What a basic, proline-edged surface asks of a helical binder

The target is a YlxR domain-containing protein from Bacillota, and the stretch used here may be only one domain of it: MKVRKVPLRKCVGCQESFPKADLLRVVLTPEGHIELDMRGKMNGRGAYLCRQLSCLQTARKRKSLERALKTSIPDDVYEKLEESMPREAGSVAKPDV
The binder is an 85-residue minibinder built from helices, and it begins as: DDEEIEELEEELAELQDMFEDFLDWLREARDDDDESDKRRAMRFRRFFRREVQKFAKEIRGNEELQKELIELFNEFDNAFEEFLQ

No laboratory measurements stand behind what follows: the structures and the binding outcomes are all computational predictions.

The site on the target is strongly basic. Arg9, Lys20, Arg25, Lys41, Arg45 and Lys70 all lie in or around it, alongside a less polar stretch with Leu28, Pro30 and Gly44. The binder meets it with two helices. On helix 1, Glu11, Asp17 and Asp21 form salt bridges with the basic residues, Glu14 hydrogen-bonds to the backbone of the target's Gly46, and Met18 packs against Gly44 and Arg45. On helix 2, Arg43 pairs with the target's Glu31, Phe44 sits against Asn43, Phe47 covers Pro30 and Gly44, and Glu51 forms a salt bridge with Arg45. Each candidate below is compared with the baseline, meaning the best design so far.

Q: Is the pair E14D and E51D likely to be harmful to binding?

A: No, the predicted effect is about neutral, and the baseline stays as it is. On helix 1, Asp14 loses the hydrogen bond that Glu14 makes to the backbone of Gly46. On helix 2, Asp51 keeps the salt bridge with the target's Arg45. Both replacements preserve negative charge, which probably suits this basic surface and may help explain the small effect.

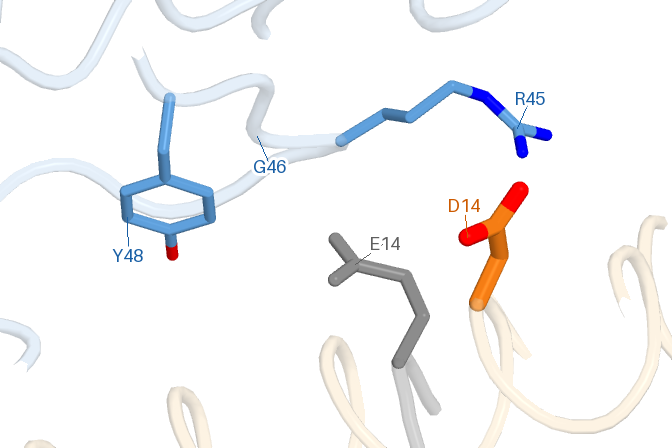
E14D on the binder, with the old side chain in gray, the new one in orange and the target's Arg45, Gly46 and Tyr48 in blue. Throughout, dashed lines are the polar contacts of just the one model drawn; a bond that most other predictions lack is treated as absent in the text.

Q: I'm tempted to drop E14Y from the panel. Would that mean missing a better binder?

A: Yes, keep it; it is predicted to bind far better, and it becomes the new baseline. Glu14 gives up its hydrogen bond to the Gly46 backbone, and Tyr14 packs against the target's Ala68 instead. A plausible reason is that a large aromatic ring gains more from nonpolar contact here than the acid gains from its one hydrogen bond.

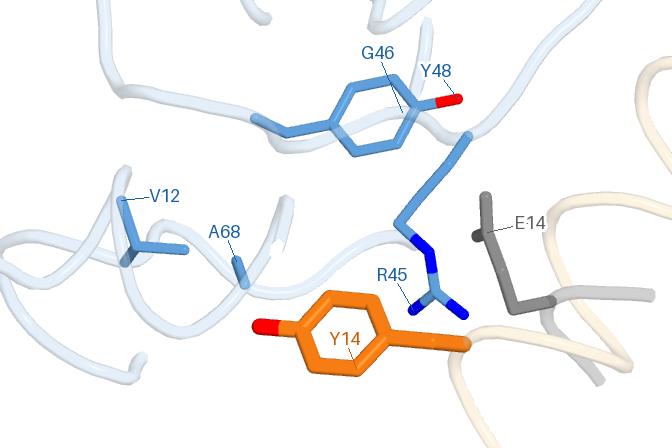
E14Y on the binder, drawn with the target's Val12, Arg45, Gly46, Tyr48 and Ala68.

Q: Identify the impact of A13L on the binding strength of this binder.

A: Predicted binding strength is essentially unaffected, so the baseline stands. Position 13 is on helix 1, but neither Ala13 nor Leu13 has a steady contact with the target. The extra nonpolar bulk probably has nothing on the target to work against.

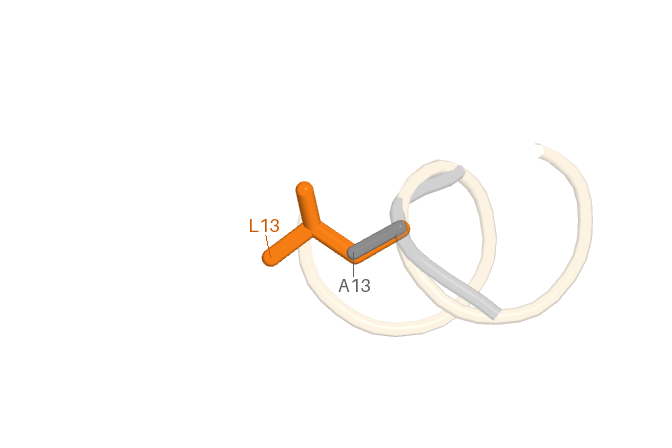
A13L on the binder, where no target residue is close enough to be drawn.

Q: If you can, please tell me: with the D21S variant, does the binder become less sticky toward the target?

A: No, it is predicted to be about equally sticky, and the baseline is kept. In the baseline, Asp21 on helix 1 forms salt bridges with the target's Arg9, Lys20 and Arg25 and a hydrogen bond with Tyr48. Ser21 keeps only a hydrogen bond to Arg25. Meanwhile the binder's Asp17 picks up a salt bridge with Arg25 and contacts with Tyr48, which may make up for the lost charge.

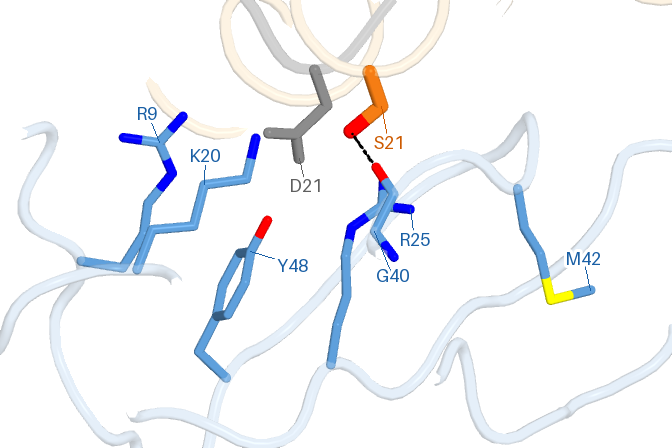
D21S on the binder, drawn with the target's Arg9, Lys20, Arg25, Gly40, Met42 and Tyr48.

Q: What verdict would you give D24E together with F47H for binding the target?

A: Unfavourable; predicted binding goes down by a large margin, and the baseline stays. Before the change, Asp24 on helix 1 forms a salt bridge with the target's Lys20, and Phe47 on helix 2 packs against Pro30 and Gly44. With both replacements, the model no longer settles on a placement it trusts, so there are no new contacts to read. Swapping a nonpolar ring for a more polar one at 47 could be the cause, but this candidate can't separate the two changes.

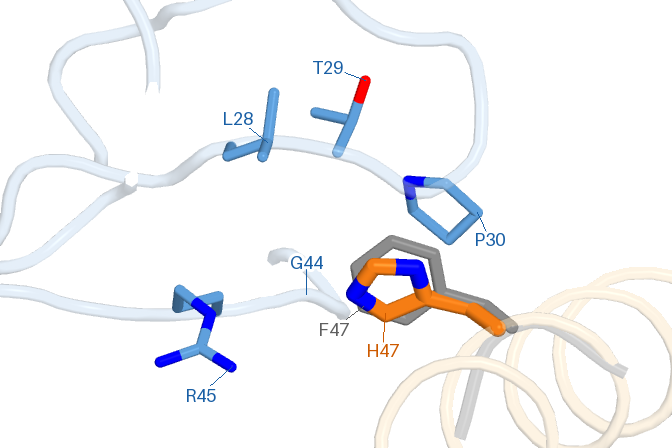
F47H laid onto the earlier design's pose, drawn with the target's Leu28, Thr29, Pro30, Gly44 and Arg45.

Q: Is the pair D21N and A79R likely to be harmful to binding?

A: No, likely beneficial; binding is predicted to improve, and both replacements carry forward. Asn21 trades the salt bridges of Asp21 for a hydrogen bond to the target's Lys20 and packing against Arg25. Position 79, on helix 3, has no steady target contact before or after. Asp17 again gains contacts with Arg25 and Tyr48, but it does much the same with D21S, which brings no gain. The contacts therefore don't fully explain the improvement, and the credit stays shared.

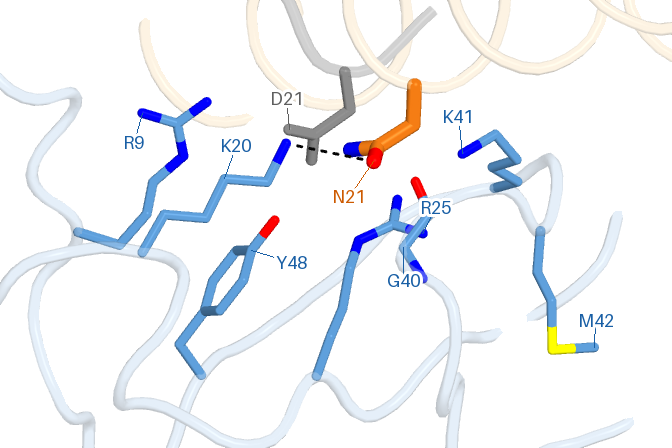
D21N on the binder, drawn with the target's Arg9, Lys20, Arg25, Gly40, Lys41, Met42 and Tyr48.

Q: I'm tempted to drop F22Q from the panel. Would that mean missing a better binder?

A: No, drop it; predicted binding declines sharply, and the baseline is unchanged. Phe22, on helix 1, only grazes the target's Asn43, and with Gln22 the predicted complex loses its dependable pose. So slight a contact doesn't account for so large a drop. What is certain is that a nonpolar aromatic ring gives way to a polar, uncharged chain.

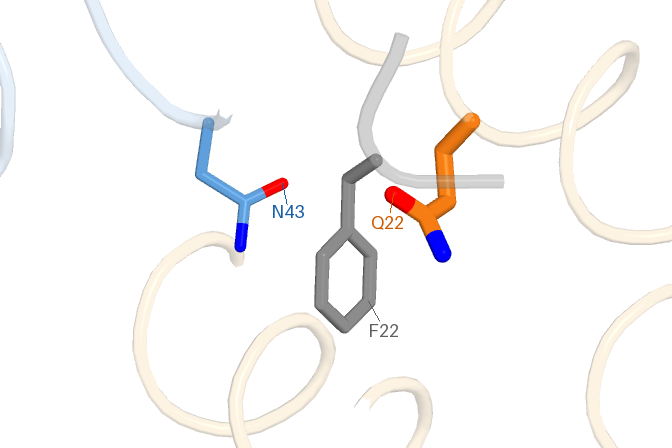
F22Q on the binder, drawn with the target's Asn43.

Q: Identify the impact of D1S plus Y14I on the binding strength of this binder.

A: Predicted binding strength increases, and both replacements join the baseline. Residue 1, in a loop, has no steady target contact either way. At 14, Tyr packs against the target's Gly46 and Ala68, while Ile packs against Arg45 and Tyr48. Nearby, Asn21 gains a hydrogen bond to the backbone of Gly40, though Glu10 loses its salt bridge with Lys10. The nonpolar Ile14 looks like the likelier contributor, but the pair is not separated.

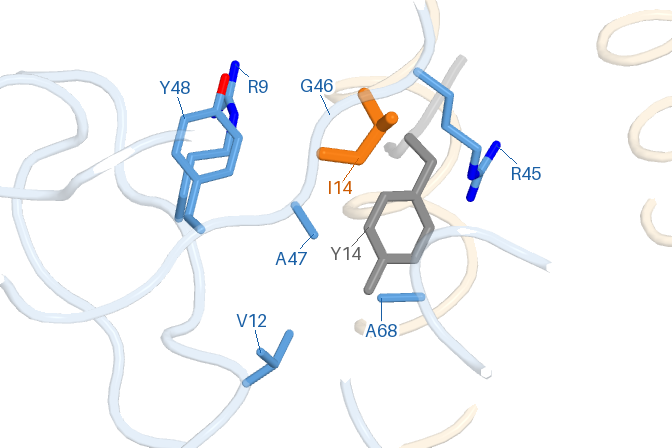
Y14I on the binder, drawn with the target's Arg9, Val12, Arg45, Gly46, Ala47, Tyr48 and Ala68.

Q: If you can, please tell me: with the D24E variant, does the binder become less sticky toward the target?

A: No, the prediction is about equally sticky, and the baseline holds. Asp24 now forms a salt bridge with the target's Lys41, and Glu24 keeps it while also packing against the same residue. Retained negative charge is the probable reason so little changes, even though the binder's Phe47 loses its contact with Leu28.

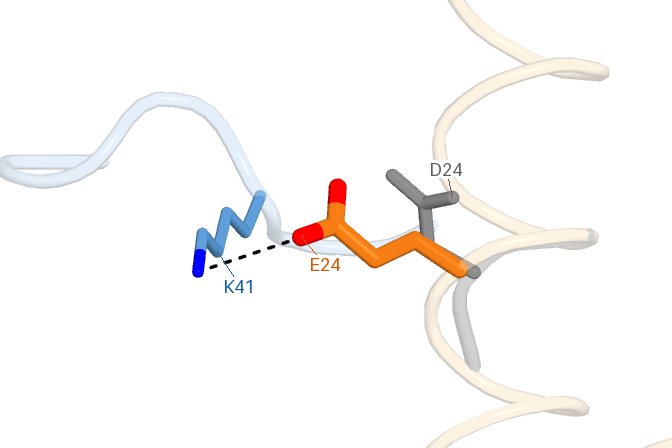
D24E on the binder, drawn with the target's Lys41.

Q: What verdict would you give E10D with E51Q for binding the target?

A: Neutral; predicted binding is roughly flat, and neither replacement is adopted. Glu10, on helix 1, only brushes the target's Arg9 and Lys10, and Asp10 only brushes Lys10. On helix 2, Gln51 replaces the salt bridge to Arg45 with a hydrogen bond to the same residue. That surviving polar link may be enough at 51.

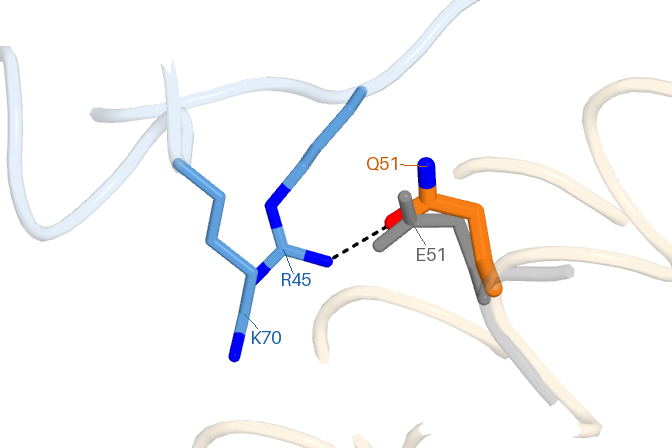
E51Q on the binder, drawn with the target's Arg45 and Lys70.

Q: Is the pair F22Y and R43Q likely to be harmful to binding?

A: Yes, likely harmful; the predicted loss is large, and the baseline stays. Tyr22 keeps the backbone hydrogen bond to the target's Asn43. On helix 2, Arg43 packs against Pro30 and Glu31, whereas Gln43 reaches only Pro30. Losing a positive charge beside the acidic Glu31 is a reasonable suspect, but the added hydroxyl at 22 can't be ruled out.

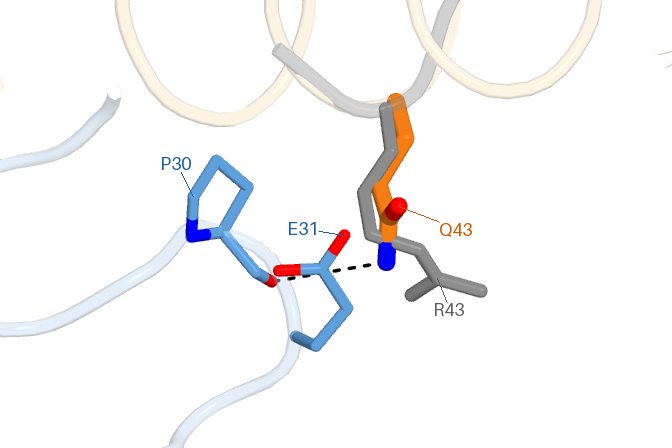
R43Q on the binder, drawn with the target's Pro30 and Glu31.

Q: I'm tempted to drop the pair Q66M and E68Q from the panel. Would that mean missing a better binder?

A: No, it is predicted to bind about the same, and the baseline is kept. Both positions are on helix 3, and neither has a steady target contact before or after. Changes in polarity and charge probably matter little this far from the target.

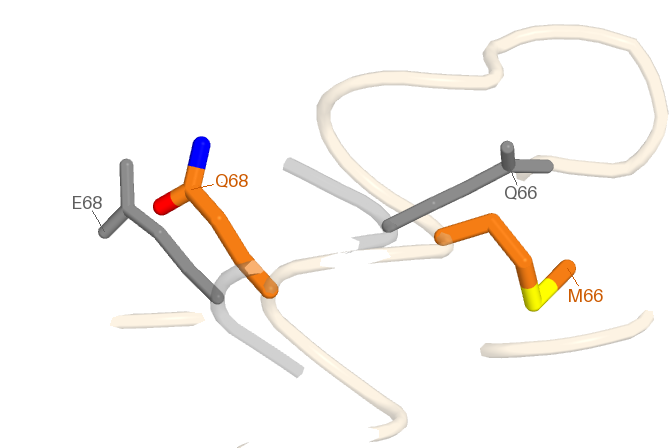
Q66M and E68Q on the binder, where no target residue is close enough to be drawn.

Q: Identify the impact of Q66M alone on the binding strength of this binder.

A: Predicted binding strength is again nearly unchanged, and the baseline stands. Met66 has no steady contact with the target, just like Gln66, so its nonpolar side chain likely has no partner there.

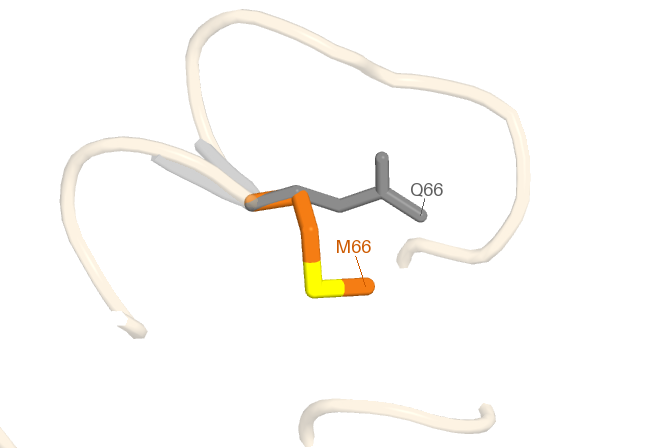
Q66M on the binder, where no target residue is close enough to be drawn.

Q: If you can, please tell me: with R43K and F44Y, does the binder become less sticky toward the target?

A: Yes, it is predicted to be less sticky, and the baseline stays. Lys43 still touches the target's Pro30 but not Glu31. Tyr44 keeps the contacts Phe44 has with Pro30 and Asn43. Since Lys keeps the positive charge, charge alone may not be enough at 43, though the more polar ring at 44 could also contribute.

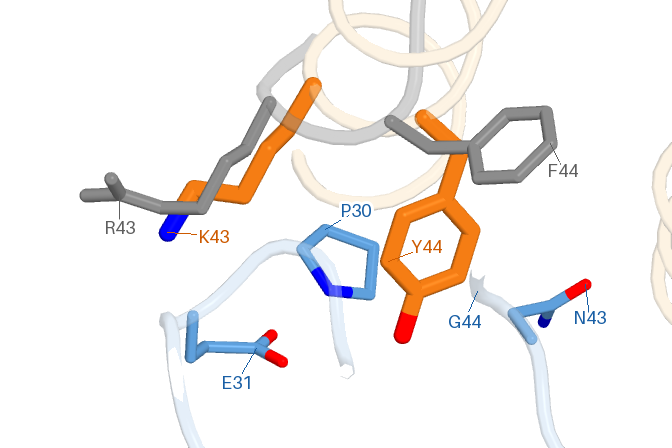
R43K and F44Y on the binder, drawn with the target's Pro30, Glu31, Asn43 and Gly44.

Q: What verdict would you give F47I for binding the target?

A: Unfavourable; predicted binding goes down a great deal, and the baseline is unchanged. Phe47 packs against the target's Leu28, Pro30, Gly44 and Arg45, while Ile47 holds only Pro30. Ile is nonpolar too, so the likely loss is the larger aromatic surface.

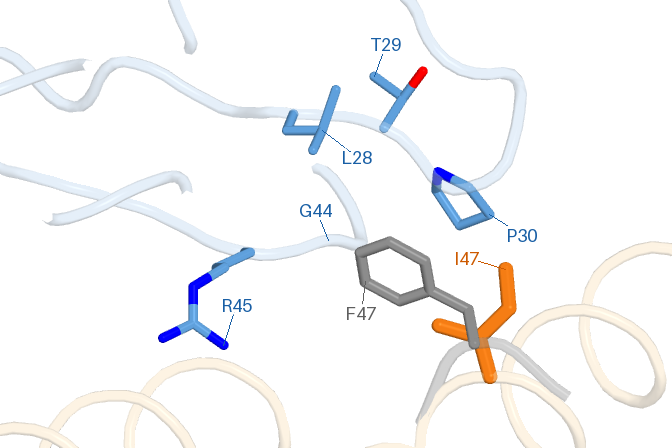
F47I on the binder, drawn with the target's Leu28, Thr29, Pro30, Gly44 and Arg45.

Q: Is F47Y likely to be harmful to binding?

A: Yes, likely harmful, with a large predicted drop, and the baseline stays. Tyr47 is aromatic but keeps only the Pro30 contact, and Phe22 loses its backbone hydrogen bond to the target's Asn43. The added hydroxyl probably sits poorly in a place that favors a purely nonpolar ring.

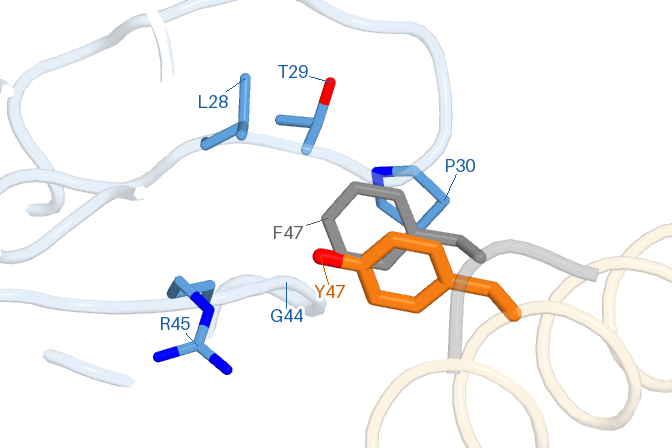
F47Y on the binder, drawn with the target's Leu28, Thr29, Pro30, Gly44 and Arg45.

Q: I'm tempted to drop E10K with F47W from the panel. Would that mean missing a better binder?

A: No, drop it; binding is predicted to decline strongly, and the baseline stays. Trp47 keeps Pro30 and Gly44 but loses Leu28 and Arg45, and the binder's Arg43 loses both its contacts. Lys10 also brings positive charge toward a basic region. Either replacement could be responsible, since Trp is bulkier than Phe and Lys reverses the charge of Glu.

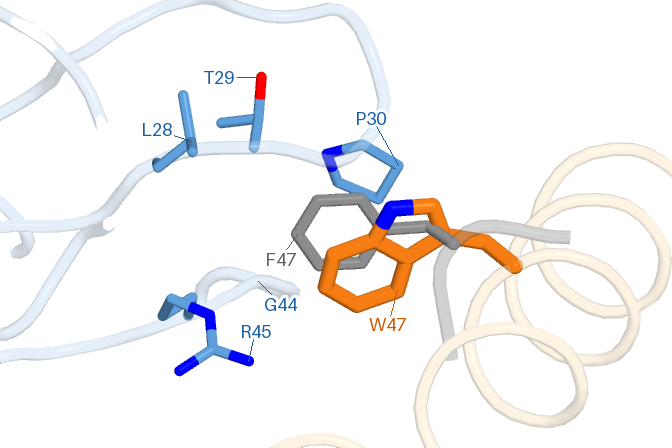
F47W on the binder, drawn with the target's Leu28, Thr29, Pro30, Gly44 and Arg45.

The best design overall is therefore the one carrying D1S, E14I, D21N and A79R relative to the start, and it is predicted to bind far better than the starting design: SDEEIEELEEELAILQDMFENFLDWLREARDDDDESDKRRAMRFRRFFRREVQKFAKEIRGNEELQKELIELFNEFDNRFEEFLQ

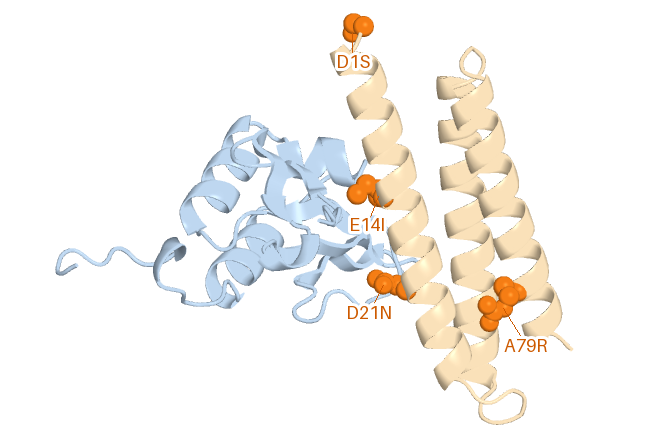
The whole complex, with the target in pale blue, the binder in pale orange and the side chains that differ from the start as orange spheres.

What does this target want from a binder? The predictions favor Phe at 47 above all, set against Leu28, Pro30, Gly44 and Arg45. Ile and Tyr each fail there on their own, and His and Trp fail in company with other changes. Phe22 also looks worth keeping: Gln alone is costly, and Tyr does badly alongside R43Q. Arg43, beside Pro30 and Glu31, is best left alone, although both of its replacements were tested in pairs.

Position 14 favors a nonpolar or aromatic side chain over an acid. Tyr shows this by itself, while the further step to Ile came with D1S. At 21, Asn is favored, with the caveat that it arrived with A79R; Ser is merely tolerated.

Around the basic residues, acidic side chains suit 11, 17 and 24, though 11 and 17 were never varied. Position 24 accepts Asp or Glu, and 51 seems to tolerate Asp or Gln. Avoid polar or reshaped substitutes at 47, and be wary of adding positive charge near Arg9 and Lys10. Expect little from 13, 66 and 68, which don't touch the target.